Engineer: The target is the lipoprotein-releasing system ATP-binding protein LolD: MNNENIIEIHKLKKSYDKGKIKALNGIDLEIKKGEFVSIIGPSGSGKSTLLNMLGALDTADEGTINVAGVDLTKSRDLSQFRSKEIGFVFQLHNLIPNLTVLENVQIPMLETHLSSEKREERAMELLKSVQLEDKVNQRPTKLSGGQRQRVAIARALVNHPSIVLADEPTGSLDSKTGDIILDLLKDLHKKENVTLVMVTHEPYVANLAERSITVKDGKIIEEKINT

The starting nanobody, numbered sequentially along its chain, is: QVQLQESGGGLVQPGGSLRLSCAASGRLSSNAIASWFRQAPGKEREFVAVAYANGAITFYADSVQGRFTVSRDDAKNTVYLQMNSLKPEDTAVYYCAIVEPLPGGDDLLYWGQGTQVTVSS

Co-folded model of the target and the binder:
Amino acid sequence: MNNENIIEIHKLKKSYDKGKIKALNGIDLEIKKGEFVSIIGPSGSGKSTLLNMLGALDTADEGTINVAGVDLTKSRDLSQFRSKEIGFVFQLHNLIPNLTVLENVQIPMLETHLSSEKREERAMELLKSVQLEDKVNQRPTKLSGGQRQRVAIARALVNHPSIVLADEPTGSLDSKTGDIILDLLKDLHKKENVTLVMVTHEPYVANLAERSITVKDGKIIEEKINT
Amino acid sequence: QVQLQESGGGLVQPGGSLRLSCAASGRLSSNAIASWFRQAPGKEREFVAVAYANGAITFYADSVQGRFTVSRDDAKNTVYLQMNSLKPEDTAVYYCAIVEPLPGGDDLLYWGQGTQVTVSS
Repeated sequence: MNNENIIEIHKLKKSYDKGKIKALNGIDLEIKKGEFVSIIGPSGSGKSTLLNMLGALDTADEGTINVAGVDLTKSRDLSQFRSKEIGFVFQLHNLIPNLTVLENVQIPMLETHLSSEKREERAMELLKSVQLEDKVNQRPTKLSGGQRQRVAIARALVNHPSIVLADEPTGSLDSKTGDIILDLLKDLHKKENVTLVMVTHEPYVANLAERSITVKDGKIIEEKINT
Repeated sequence: QVQLQESGGGLVQPGGSLRLSCAASGRLSSNAIASWFRQAPGKEREFVAVAYANGAITFYADSVQGRFTVSRDDAKNTVYLQMNSLKPEDTAVYYCAIVEPLPGGDDLLYWGQGTQVTVSS
């Protein structure tokens, strides 16, 4: 198979405030299937706007964006695209506290045709891989911040996504706990053979990726190969 | 503290529609998680729908997939549940739940008082 790119962005633009805020101002970017890429930049650089475009959480004003074989500028059913192809890891984990750990991981599978037994089986498999199989009946309020983020990572992977988008996944964690979460993301990226795109403002975090992309004033100003 | 007020419940015939509203007393952040639960008499409270990432990401229980739609209107600080093609099995008290995630992991969970939905056969 000769199609190695899972993300292709050409001349992407996004503005706010009647054009006064050019959040993205001509982005060209290609990411290969199975790559681990970080996007780094200062506050207001456009890094989070770019991640939102990749996840179909917002729409571009100009340019083209293809993700996992879907043209996001022309697709009519982006909700199905998000649920099938994208796993999201947010800085604030977004767990539902009145559901158990096991129930939280199952949420993205509820729109599939899987039986309840198959959903539990898959969710249990992922909770085992994030080392929380002993907490499956617990509520998120009984978990540490790092444990909650591990549940969110399991949830992100449950539908076998092609791409995981992580937005500052350790920004609310202390450095030691954050390092554990980053190692987990890196290990699961390899084990699940998923494309991982991670937004961060910290150079140390960005350097863990295979490739770092620096964004400033809505433009890519540098690409760096790490290790 | 945020208080939630549900409205829009009532009696409806099978196949009918209702829209539930959940009005919040304070501004909800874009990170807020909005969810709906329901509880039929003698049964445990069950998940119905959730919306997060400012409403861009939604999921639904099997029993309501394709019939119910959750949404939010930030200008009105209100979360909605549009219920179409209602069935007698949908009869329950419906509860709105809002989670405000906080840095440090001490999320705030708010519940509404519930609104009765009755689908007569």

Analyst: Every structure and binding effect we discuss is predicted by computation rather than measured.

Engineer: The first mutant is V50I, in the binder's CDR2, where valine rests against the target's I96. What happens?

Analyst: The edit is predicted to be damaging, so the starting design remains the running best. Isoleucine touches the same I96 and finds no new partner. Its extra carbon may crowd a spot that valine already fills.

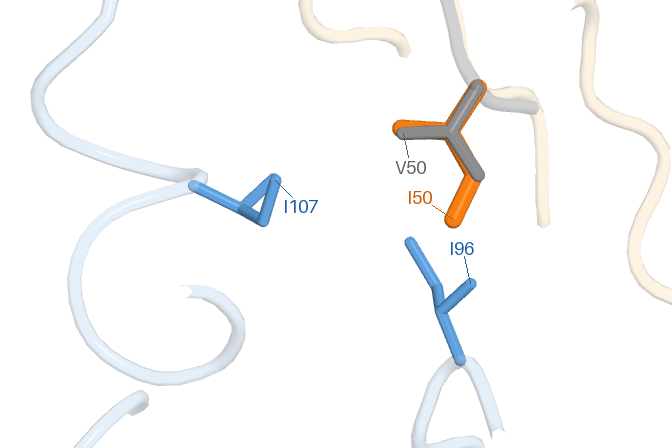
V50I near target I96 and I107, with the old side chain gray, the new one orange and target residues blue. The close-ups each come from a single predicted structure, whose polar contacts are dashed; some don't hold up in repeat predictions, and the text doesn't count them.

Engineer: What about I33M in CDR1? The isoleucine lies against target N94.

Analyst: That is predicted to be advantageous, and it becomes the running best. Methionine keeps N94 and also reaches target L95 and I96, while binder N31 picks up target L92. A longer, unbranched side chain can probably follow this loop to hydrophobic surface that isoleucine misses.

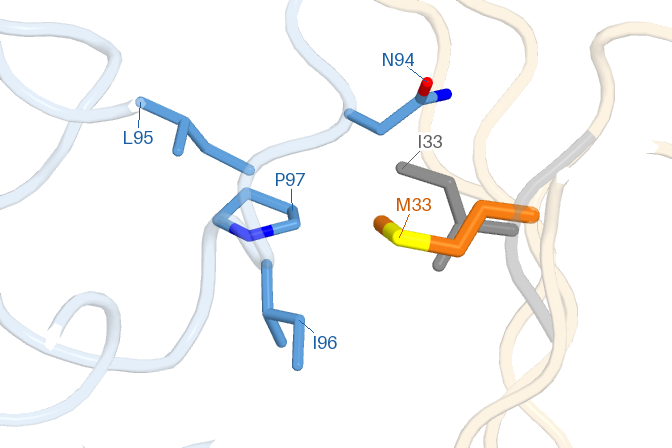
I33M beside target N94, L95, I96 and P97.

Engineer: With M33 in place, take F59V in CDR2. The phenylalanine covers target I107, P108 and E111.

Analyst: The prediction is severely damaging. Valine holds only I107. Elsewhere, binder A53 gains target F90, but N31 loses L92. Valine is hydrophobic too, so the likely problem is that it is too small to span this stretch of helix.

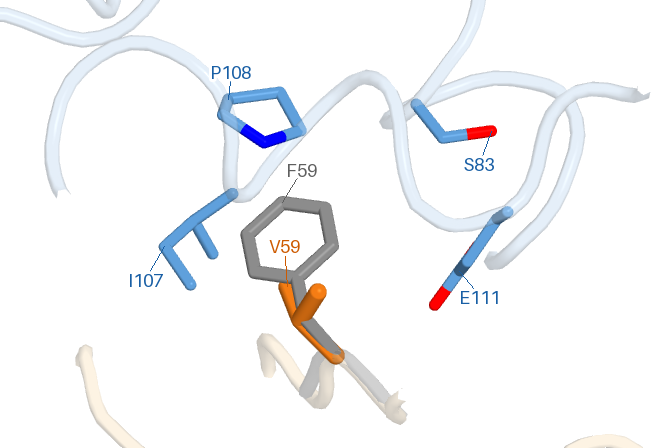
F59V with target S83, I107, P108 and E111.

Engineer: Also in CDR2, Y52 sits against target F90 and N94. How does Y52R fare?

Analyst: It is predicted to be very damaging. The mutant has no reliable bound arrangement, so I can't describe the arginine's contacts. Losing the aromatic ring beside F90 is a plausible cause, and a positive charge near target R155 may add to it.

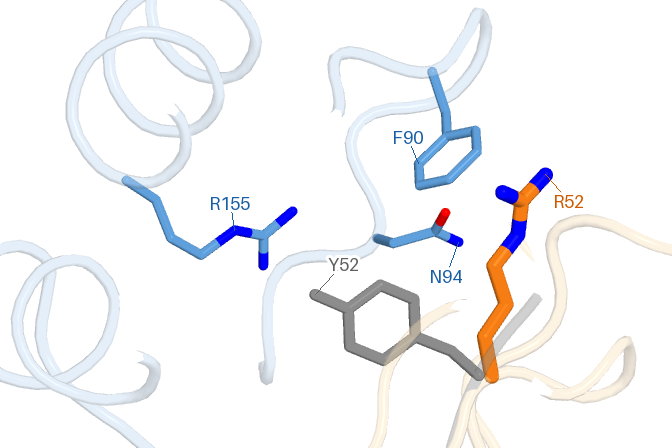
Y52R with target F90, N94 and R155.

Engineer: And the opposite charge, Y52E, replacing that same ring against F90 and N94?

Analyst: Heavily damaging as well, by prediction. Glutamate forms a salt bridge with target R155, but the tyrosine's contacts disappear and binder F59 slips off target E111. A complementary charge apparently cannot make up for the ring's packing.

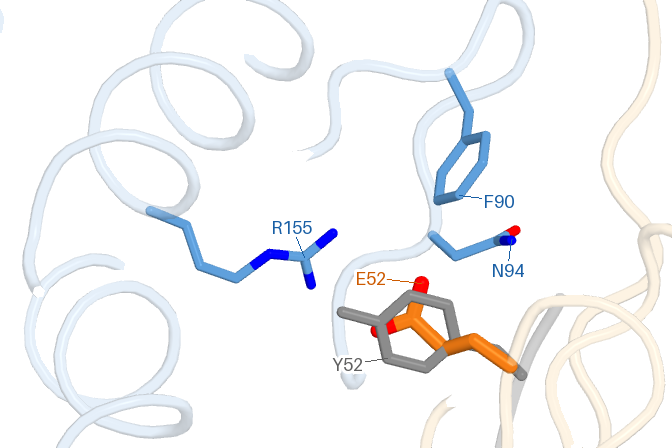
The Y52E edit among target F90, N94 and R155.

Engineer: In CDR3, binder V99 leans on target P97. What does V99T do?

Analyst: This mutant is predicted to be advantageous and takes over as the running best. Threonine has much the same shape as valine, with a hydroxyl replacing one methyl, and only grazes P97. Binder A53 gains target F90, while F59 loses E111. These shifts don't clearly explain the improvement.

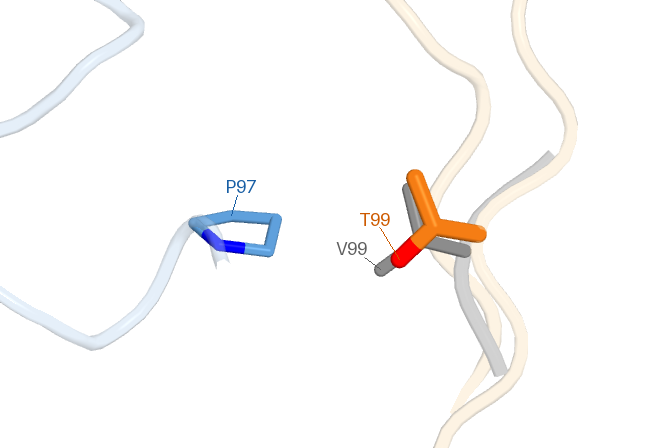
V99T next to target P97.

Engineer: On that design, combine F59V with L102T in CDR3. F59 now contacts target I107 and P108, and L102 just brushes target L92.

Analyst: Together they are predicted to be strongly damaging. Valine touches target I107 and L110 but not P108, threonine still only brushes L92, and binder N31 loses L92. F59V carries a large predicted cost alone, so it is the likely cause. The effect of L102T can't be separated out.

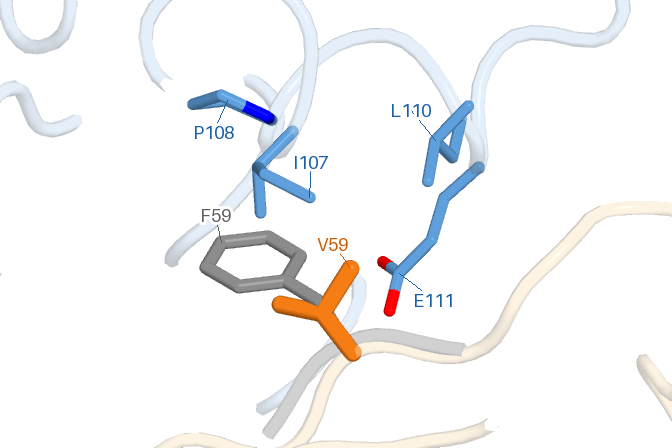
F59V, one edit of the pair, with target I107, P108, L110 and E111.

Engineer: Y52G removes the side chain that meets target F90 and N94 altogether. What is the result?

Analyst: A severely damaging effect is predicted, and the complex has no dependable placement. Glycine offers no packing surface and may loosen the loop. Since positive, negative and absent side chains all fare badly, the missing ring is the simplest shared explanation.

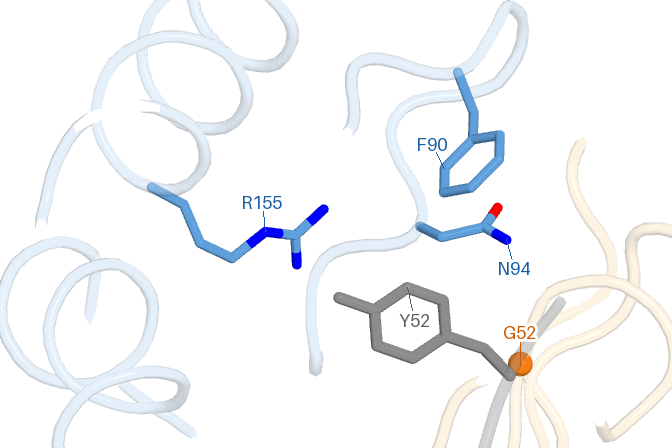
Y52G shown with target F90, N94 and R155.

Engineer: What about G105D in CDR3? The glycine makes only faint contact with target R148.

Analyst: It is predicted to be tolerated, with essentially no change, so the running best keeps glycine. Aspartate lies against target S144 and hydrogen-bonds to the backbone of G145, while its own backbone bonds to R148. Those gains may be offset by the cost of pulling polar groups away from water.

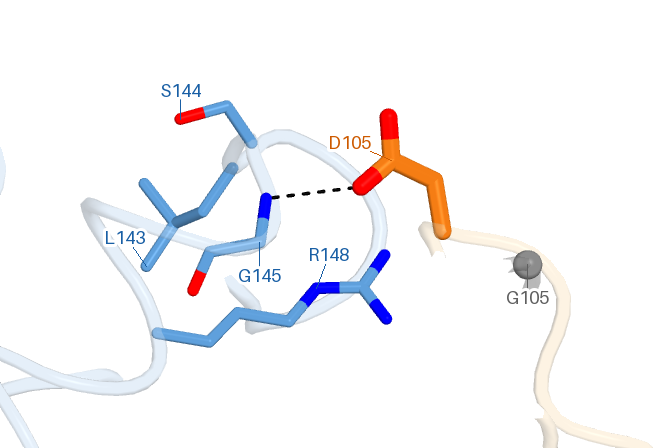
G105D beside target L143, S144, G145 and R148.

Engineer: Back in CDR2, F59K puts lysine where the ring covers target I107 and P108. How does that compare?

Analyst: The predictions make it highly damaging. Lysine keeps I107 and forms a salt bridge with target E111, but P108 is lost, as is binder Q65's contact with E111. Like valine, lysine probably lacks the broad nonpolar face this helix needs.

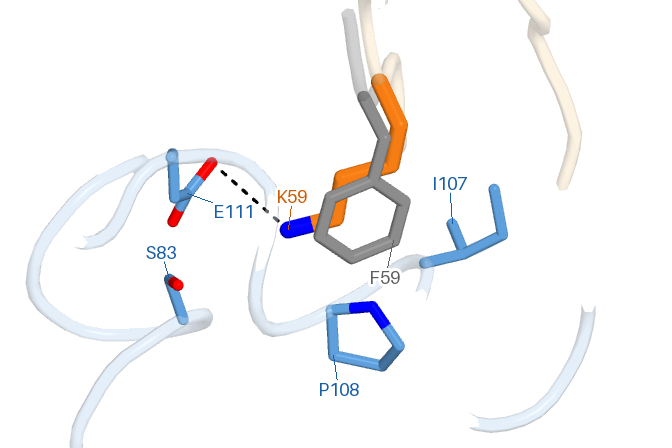
F59K with target S83, I107, P108 and E111.

Engineer: And G105T, at the glycine that skims target R148?

Analyst: That edit is predicted to be tolerated but neutral, and it isn't carried forward. Threonine also just skims R148. With aspartate equally neutral, this position seems to have room for a small side chain without depending on one.

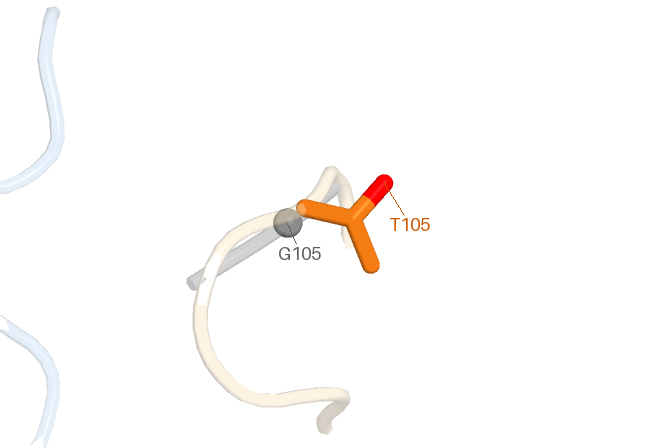
G105T, with no target residue close enough to be drawn.

Engineer: Now pair D107E with L109D, both in the binder's CDR3. D107 has a marginal contact with target H93, and L109 rests on target P97.

Analyst: The pair is predicted to be advantageous, giving a new running best. E107 forms a salt bridge with target R148, and D109 stays against P97. Glutamate's extra carbon plausibly brings its charge within reach of the arginine. Neither edit appears alone, though, so the credit belongs to the pair.

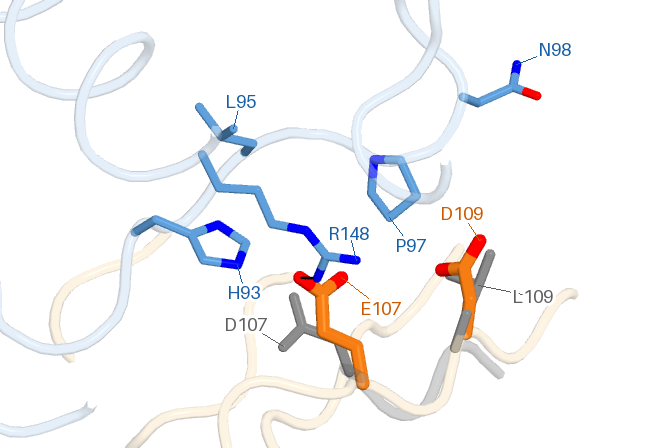
D107E and L109D with target H93, L95, P97, N98 and R148.

Engineer: In this design, binder T99 sits against target P97. What if T99V restores the valine?

Analyst: The reversal is predicted to be tolerated, leaving things about level, so threonine stays. Valine also contacts P97, while binder G105 loses a backbone hydrogen bond to target R148. Threonine's earlier advantage doesn't show here, so it may depend on the surrounding residues.

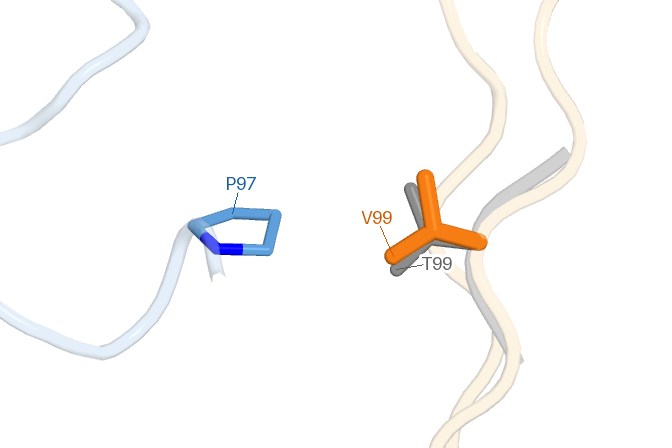
T99V next to target P97.

Engineer: What about A56Y in CDR2 together with T99M? Binder A56 touches target L57 and bonds through its backbone to target R82, and T99 meets P97.

Analyst: This combination is predicted to be badly damaging and is dropped. Tyrosine and methionine keep those contacts, but binder F37 loses target L99, and binder D109 loses P97. The added bulk may push the binder out of position, though I can't say which edit is responsible.

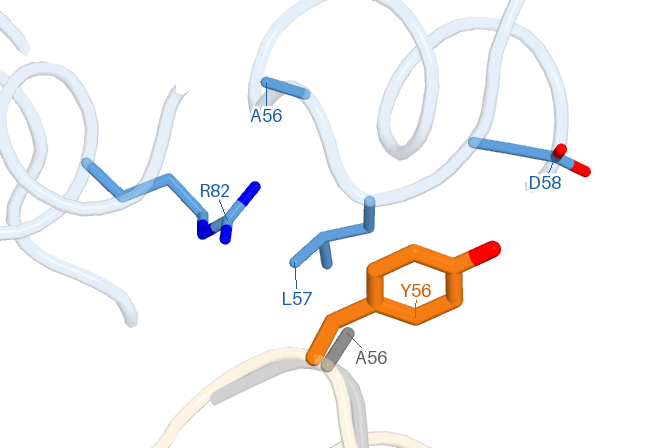
The binder's A56Y edit with target A56, L57, D58 and R82.

Engineer: Which design is best overall?

Analyst: The one carrying I33M, V99T, D107E and L109D. It is predicted to bind far better than the start, with a confidently modelled interface. Its sequence is: QVQLQESGGGLVQPGGSLRLSCAASGRLSSNAMASWFRQAPGKEREFVAVAYANGAITFYADSVQGRFTVSRDDAKNTVYLQMNSLKPEDTAVYYCAITEPLPGGDELDYWGQGTQVTVSS

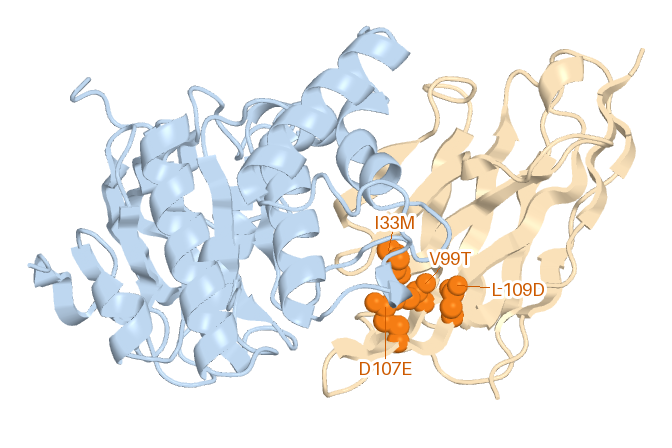
The whole final complex, with the target pale blue, the binder pale orange and side chains that differ from the start as orange spheres.

Engineer: So what does this target want from a binder?

Analyst: The predictions favor broad hydrophobic packing, especially aromatic rings at binder 52, against target F90 and N94, and binder 59, against target I107 and P108. They also favor flexible methionine at binder 33 and valine over isoleucine at 50, both meeting target I96. Binder F37, F47 and W111 cover the target's I96 to L99 loop, and binder I57 meets target L57, F88 and F90, although no edit probes these four.

In CDR3, the predictions favor E107 paired with D109, with the glutamate reaching target R148. Compact threonine or valine suits binder 99, and 105 accepts glycine, aspartate or threonine. They argue against shrinking either CDR2 ring, trading one for a charged side chain even when a salt bridge forms, or enlarging binder 56 and 99 together.